A minibinder against a Myxococcota ABM domain-containing protein

The starting design was a helical minibinder of 63 residues that laid its first two helices against an ABM domain-containing protein from Myxococcota. The structures and binding effects described here, however plausible, were computed and not measured.

Target sequence, possibly one domain of the protein: MKRLLAAVLSSLVVTACGSETAAPPPTHEPETDPCQRGVLEPDFQASSALQGPGVDANGQLSPGSYIISSTYLRMRSTVEAQTEFDAAVVGLNETLPTQPGLMAVQFGGSESCNTKRTLTVWKDEASMYQFVASPAHRRAMLKVGVMSRGGGIVTSWAGDERGAIWSEAIEHLSRETRPTY

Starting binder: MTEEEREEEALSEMLFKKMKEAAEQGDKKQAKYYLMIALNNPGASPEKKKEFLDFYKEFLKKN

Structure prediction before any mutation:
Amino acid sequence: MKRLLAAVLSSLVVTACGSETAAPPPTHEPETDPCQRGVLEPDFQASSALQGPGVDANGQLSPGSYIISSTYLRMRSTVEAQTEFDAAVVGLNETLPTQPGLMAVQFGGSESCNTKRTLTVWKDEASMYQFVASPAHRRAMLKVGVMSRGGGIVTSWAGDERGAIWSEAIEHLSRETRPTY
Amino acid sequence: MTEEEREEEALSEMLFKKMKEAAEQGDKKQAKYYLMIALNNPGASPEKKKEFLDFYKEFLKKN
Repeated sequence: MKRLLAAVLSSLVVTACGSETAAPPPTHEPETDPCQRGVLEPDFQASSALQGPGVDANGQLSPGSYIISSTYLRMRSTVEAQTEFDAAVVGLNETLPTQPGLMAVQFGGSESCNTKRTLTVWKDEASMYQFVASPAHRRAMLKVGVMSRGGGIVTSWAGDERGAIWSEAIEHLSRETRPTY
Repeated sequence: MTEEEREEEALSEMLFKKMKEAAEQGDKKQAKYYLMIALNNPGASPEKKKEFLDFYKEFLKKN
């Protein structure tokens, strides 16, 4: 991956007064951390276009009713984590092209947050669970402690082709109250 | 025991722990997620699958 665009400077932030003195007693301030499941990271990049049997030459998912799933993983910065993640991706890429009921898939991530995200589209819930329970996916689940620093979330929802987008995934992930992984 | 068998046992233990944690929080959606993986795991014995299912059914009765 290219290392471009790391030099994007934010606009000057002038309000530098100590926040602890702004009001006594201070309460929790709104979280502005871009590295959370419910915020699409500013440097988020999809690893590929949306792909799959349901996707046409223009990258459009066919009209229909689907089960859509998204995963958010917070990766460790170790060599072992990268090695295990790469191995998991190889196994998934070998499984997904022939996975019954898979209509579309897209991966992505953020270098600055060290996060990975998936978006998968299924013809029905049964097809999704058959994949989730597949040997390749189960092997990845067993290695999640090596790959991830915790706080990972998986969710799914019913939607049409217009819902198979990252903004919808972010909304659904933000509604989850507990880590899945 | 083979490495594959050890991995399947570890997965079952992780899934059951996670399902119990979800149930403690009343999270039916997450509890179902772990249940469905366990039920679709060909490496799990019928007795183990029944253990998961019995727990989930009791959880639903209370919630």

On binder helix 1, L11 rested against target R138, M141 and L142, while E8 formed a salt bridge with R138. On helix 2, Y33 and I37 covered a patch around target V132. Nearby, binder K29 and K32 paired with target E176 and E125. Every edit was to the binder, and residues numbered above 63 always belong to the target. Each variant was made from the template, meaning the best design at that point.

The first variant, E8->K, reversed the charge facing target R138. The edit was predicted to leave binding about the same and was not kept. The lysine still lay against R138, while binder E4 and E7 picked up salt bridges to R138 and R139, which may have compensated for the lost pairing.

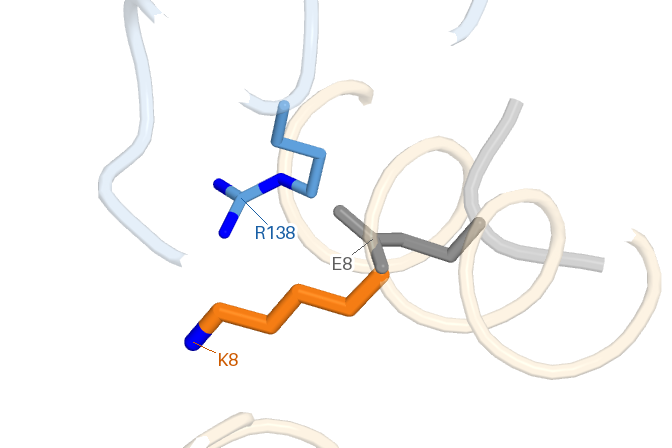
E8->K beside target R138, with the old side chain in gray, the new one in orange and the target in blue. Each close-up shows one of several predicted models, with close polar atoms joined by dashes; only those that persist from model to model count as bonds in the text.

Next came K18->L, Y33->I and I37->Y together. K18 had only grazed target T180 and Y181. Y33 had contacted Y129, V132, V154 and T180 and hydrogen-bonded to Y181, and I37 had touched V132, A133 and M141. The combination was predicted to weaken binding greatly. L18 reached P179, I33 touched V154 and T155, and Y37 met Y129, V132 and M141. Binder Q30 and Y34 lost their hydrogen bonds to T180. Removing the well-connected ring at 33 was a plausible cause, although no edit was isolated.

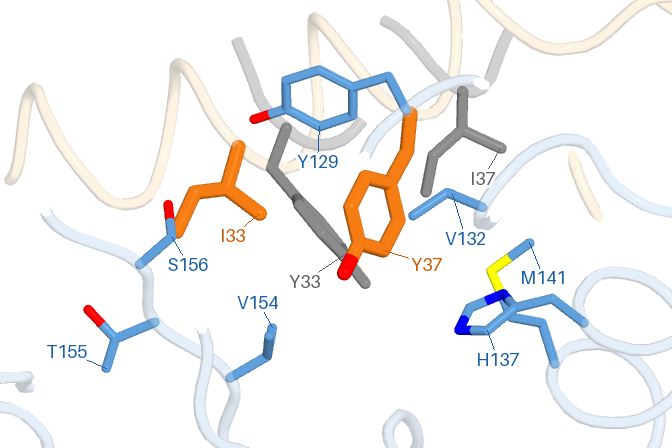
Y33->I and I37->Y among target residues including Y129, V132, M141 and V154.

Another variant combined E8->K, L11->S and Y33->F, altering the partner of target R138, the leucine against M141 and L142, and the tyrosine bonded to Y181. This was predicted to be very harmful. The binder could not be placed reliably on the target. Since E8->K alone had been tolerated, suspicion fell on the loss of nonpolar bulk at 11, the hydroxyl at 33, or both.

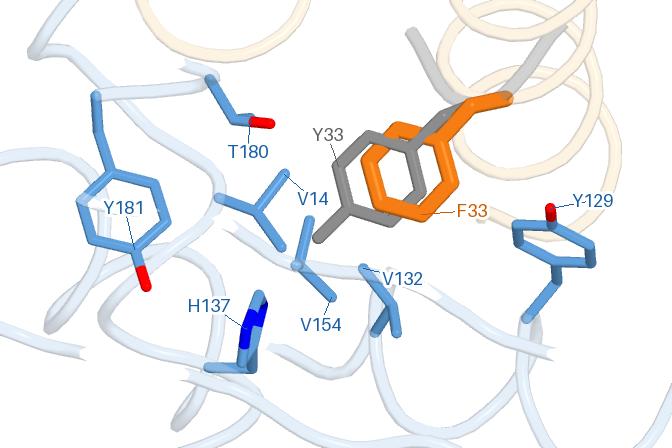
Y33->F with target residues including Y129, V154, T180 and Y181.

L15->R, N41->R and P42->K added positive charge to helix 1 and the loop after helix 2. L15 had brushed target M141, N41 had leaned on R138, and P42 had just reached R138. Binding was predicted to weaken. The binder shifted, leaving both new arginines with marginal contacts and K42 with no lasting one. Extra positive charge may have suited the surroundings of R138 poorly.

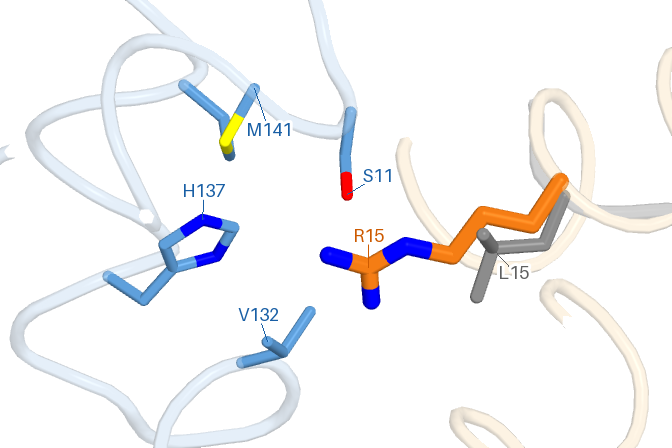
L15->R near target V132, H137 and M141, with the old binder laid onto the new pose.

M36->Q changed a helix 2 residue that lay against target Y129. It was predicted to strengthen binding, and this variant became the template. Glutamine kept the Y129 contact, and binder E7 gained a salt bridge to R139. A polar side chain of similar length may have suited a partly exposed spot, though the contacts gave no clear explanation.

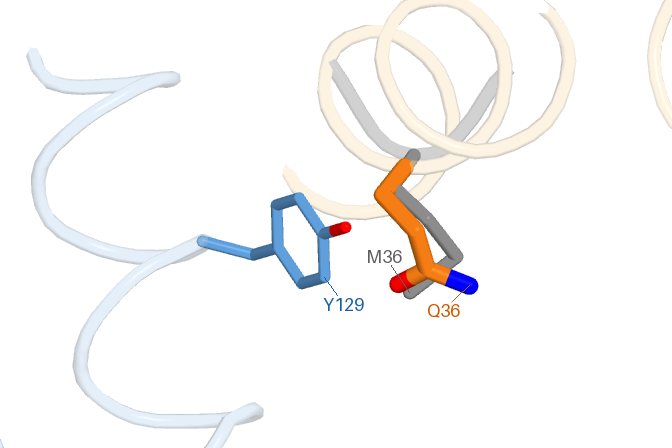
M36->Q beside target Y129.

On the template carrying Q36, E8->N replaced the acid paired with target R138 by a shorter, neutral amide. The edit was predicted to be harmful. N8 scarcely reached R138, and the bridge from binder E7 to R139 disappeared. Because lysine had been tolerated here, reach may have mattered more than charge, along with whether neighboring acids made up the loss.

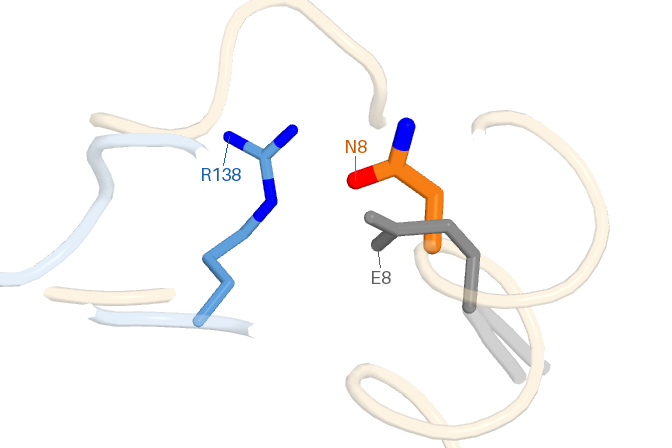
E8->N beside target R138.

P42->W put a large ring in place of the loop proline that skimmed target R138. It was predicted to weaken binding sharply. Tryptophan found no stable partner, and the contacts did not account for so large an effect. Proline restricts the backbone, so it may have been holding the loop in a useful shape.

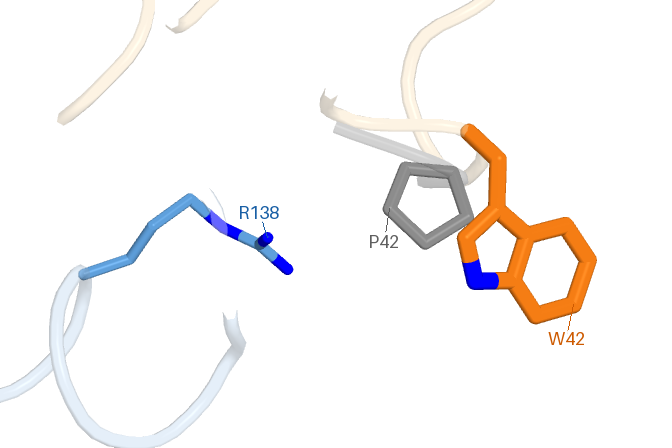
P42->W shown with target R138.

L11->K placed a charge where leucine had nestled among target R138, M141 and L142. This single edit was predicted to be severely harmful. No dependable bound arrangement emerged. The likely reason was the cost of burying a positive group against nonpolar side chains and next to an arginine.

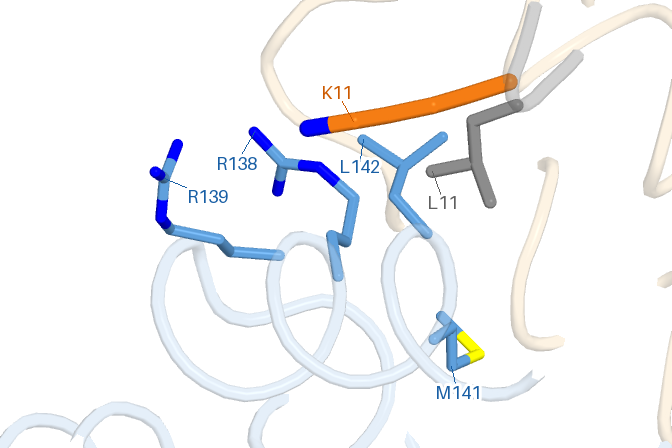
L11->K laid onto the earlier design's pose, with target R138, R139, M141 and L142.

D27->A, I37->M and P42->D were then tried together. Loop residue D27 had sat near the like charge of target E176, I37 against V132, A133 and M141, and P42 at the fringe of R138. The set was predicted to weaken binding substantially. Neither A27 nor D42 held a contact, M37 lacked the one with A133, and binder Y33 came away from T180. Any relief of repulsion was apparently outweighed, perhaps by poorer packing or the missing proline.

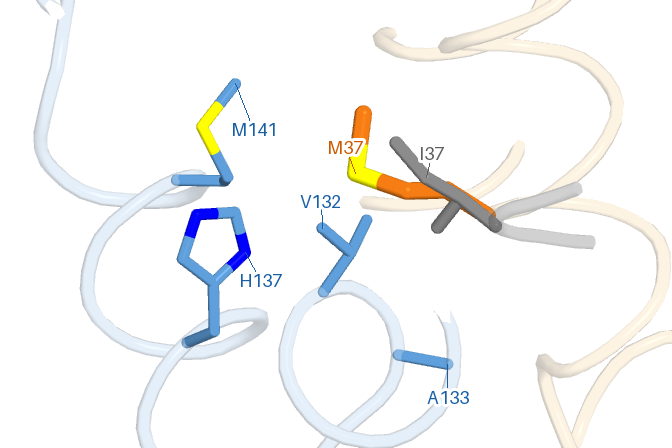
I37->M with target V132, A133, H137 and M141.

The next variant carried Q25->W, Y33->V and N40->I. Q25 had lightly touched target R178, Y33 had engaged V132, V154, T180 and Y181, and N40 had rested on Y129. These edits were predicted to be highly harmful. The binder's position was too uncertain for contacts to be read. The result fitted a need for tyrosine at 33, but the accompanying edits could also have been responsible.

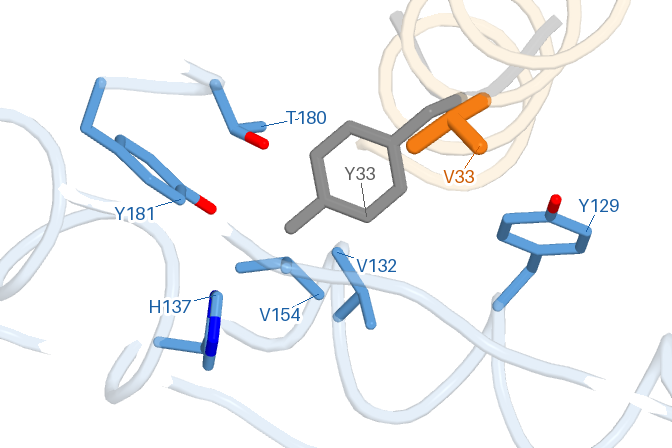
Y33->V laid onto the earlier design's pose, near target Y129, V132, V154, T180 and Y181.

L11->F, K32->R and L60->I made one edit in each helix. L11 had contacted target R138, M141 and L142, K32 had paired with E125, and L60 had no regular partner on the target. The trio was predicted to be helpful, and all three edits entered the template. F11 touched A133, R138 and M141, and R32 kept the E125 bridge. The binder shifted so that its A10 met L142 and its E4 paired with R138, while K29 gave up hydrogen bonds to T155 and S156. The larger ring may have filled the nonpolar patch better, though its contribution was not separated from the others.

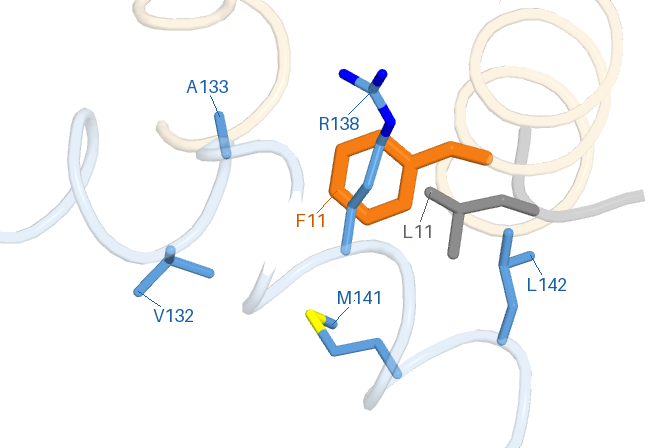
L11->F among target V132, A133, R138, M141 and L142.

I37->V trimmed one carbon from a side chain that now lay on target Y129, V132 and A133. The edit was predicted to be harmless but brought no gain, so the template retained I37. Valine preserved the same contacts, suggesting that a compact, branched nonpolar residue was enough.

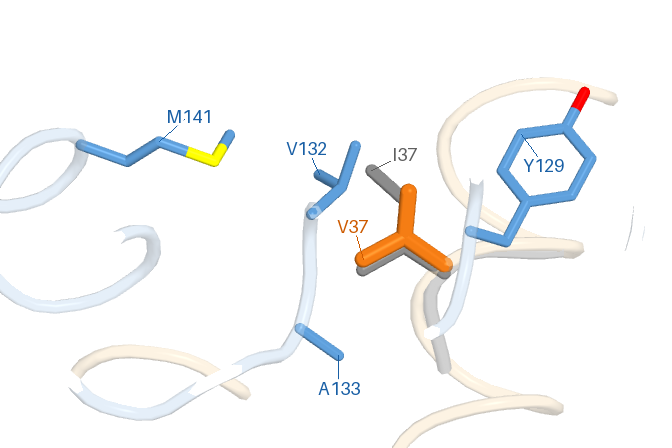
I37->V with target Y129, V132, A133 and M141.

E8->N returned alongside Q25->H and Y34->H. E8 had paired with target R138, Q25 had lain against R178, and Y34 had hydrogen-bonded to the T180 backbone. Binding was predicted to change little, and the template stayed as it was. H25 kept its contact, N8 and H34 made only glancing ones, and binder K29 regained its bond to T155. The bridge from binder E4 to R138 may have made E8 more dispensable than before, or the other edits may have compensated.

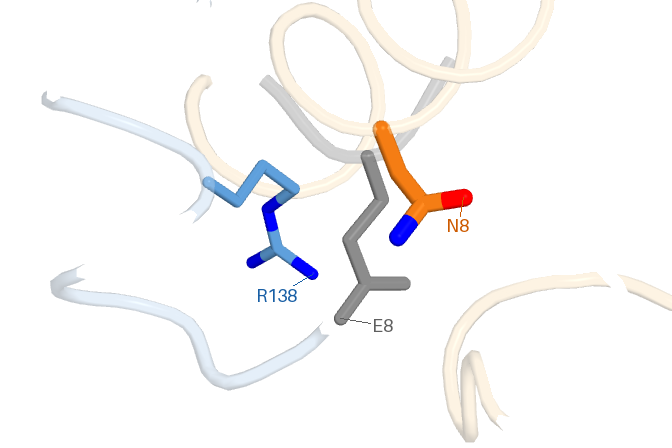
E8->N shown with target R138.

E7->I, F11->W and A22->P all fell in helix 1. E7 had bridged to target R139 and touched L142, F11 had sat against A133, R138 and M141, and A22 had made no persistent contact. Together they were predicted to weaken binding markedly. I7 lost the bridge, W11 traded A133 for L142, and the contacts of binder E4 with R138 and A10 with L142 vanished. The missing acid, an oversized ring and a proline within a helix were all possible causes.

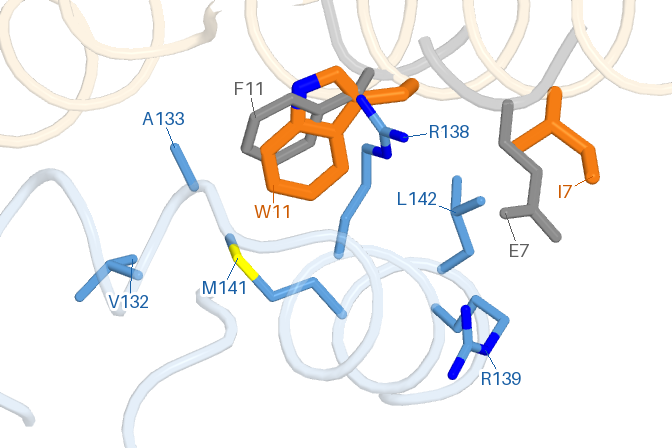
F11->W and E7->I with target residues including A133, R138, R139, M141 and L142.

E7->Y changed only the glutamate that engaged target R139 and L142. It was predicted to be very harmful and was not adopted. Tyrosine still touched L142 and hydrogen-bonded to the R139 backbone, but the salt bridge was gone. Binder E4 again lost R138, and A10 lost L142. The charge pair at 7 may therefore have helped to position helix 1, or the ring may have displaced it.

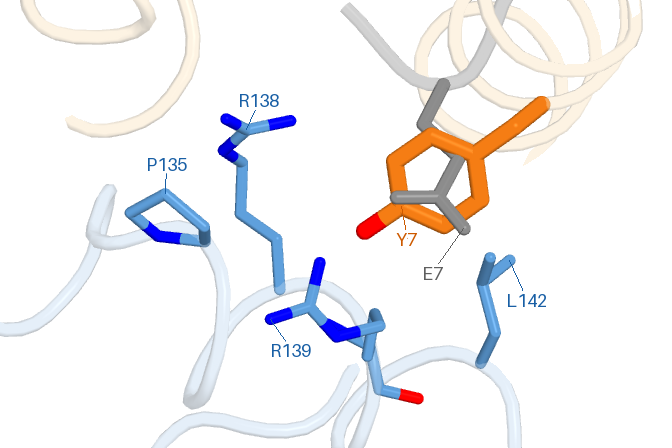
E7->Y among target P135, R138, R139 and L142.

The best design overall carried L11->F, K32->R, M36->Q and L60->I. It was predicted to bind far better than the start, with a confidently modelled interface.

Final binder: MTEEEREEEAFSEMLFKKMKEAAEQGDKKQARYYLQIALNNPGASPEKKKEFLDFYKEFIKKN

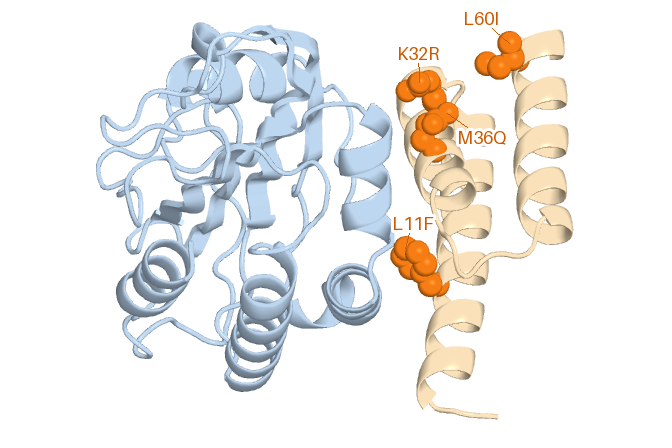
The final complex, with the target in pale blue, the binder in pale orange and the side chains that differ from the start as orange spheres.

Against this target, the predictions favored a nonpolar center bordered by complementary charges. The center called for leucine or phenylalanine at binder position 11 against target M141, isoleucine or valine at 37 against V132 and A133, and probably tyrosine at 33 between Y129, V154 and T180, although that position was never edited alone. Glutamine was preferred to methionine at 36, beside Y129. Around the edge, binder glutamates at 4, 7 and 8 faced target R138 and R139, and basic residues at 29 and 32 faced E176 and E125. The clearest things to avoid were lysine at 11, tyrosine in place of the acid at 7, and tryptophan in place of the loop proline at 42. Evidence from combined edits also argued for keeping that proline and keeping polar residues out of position 11.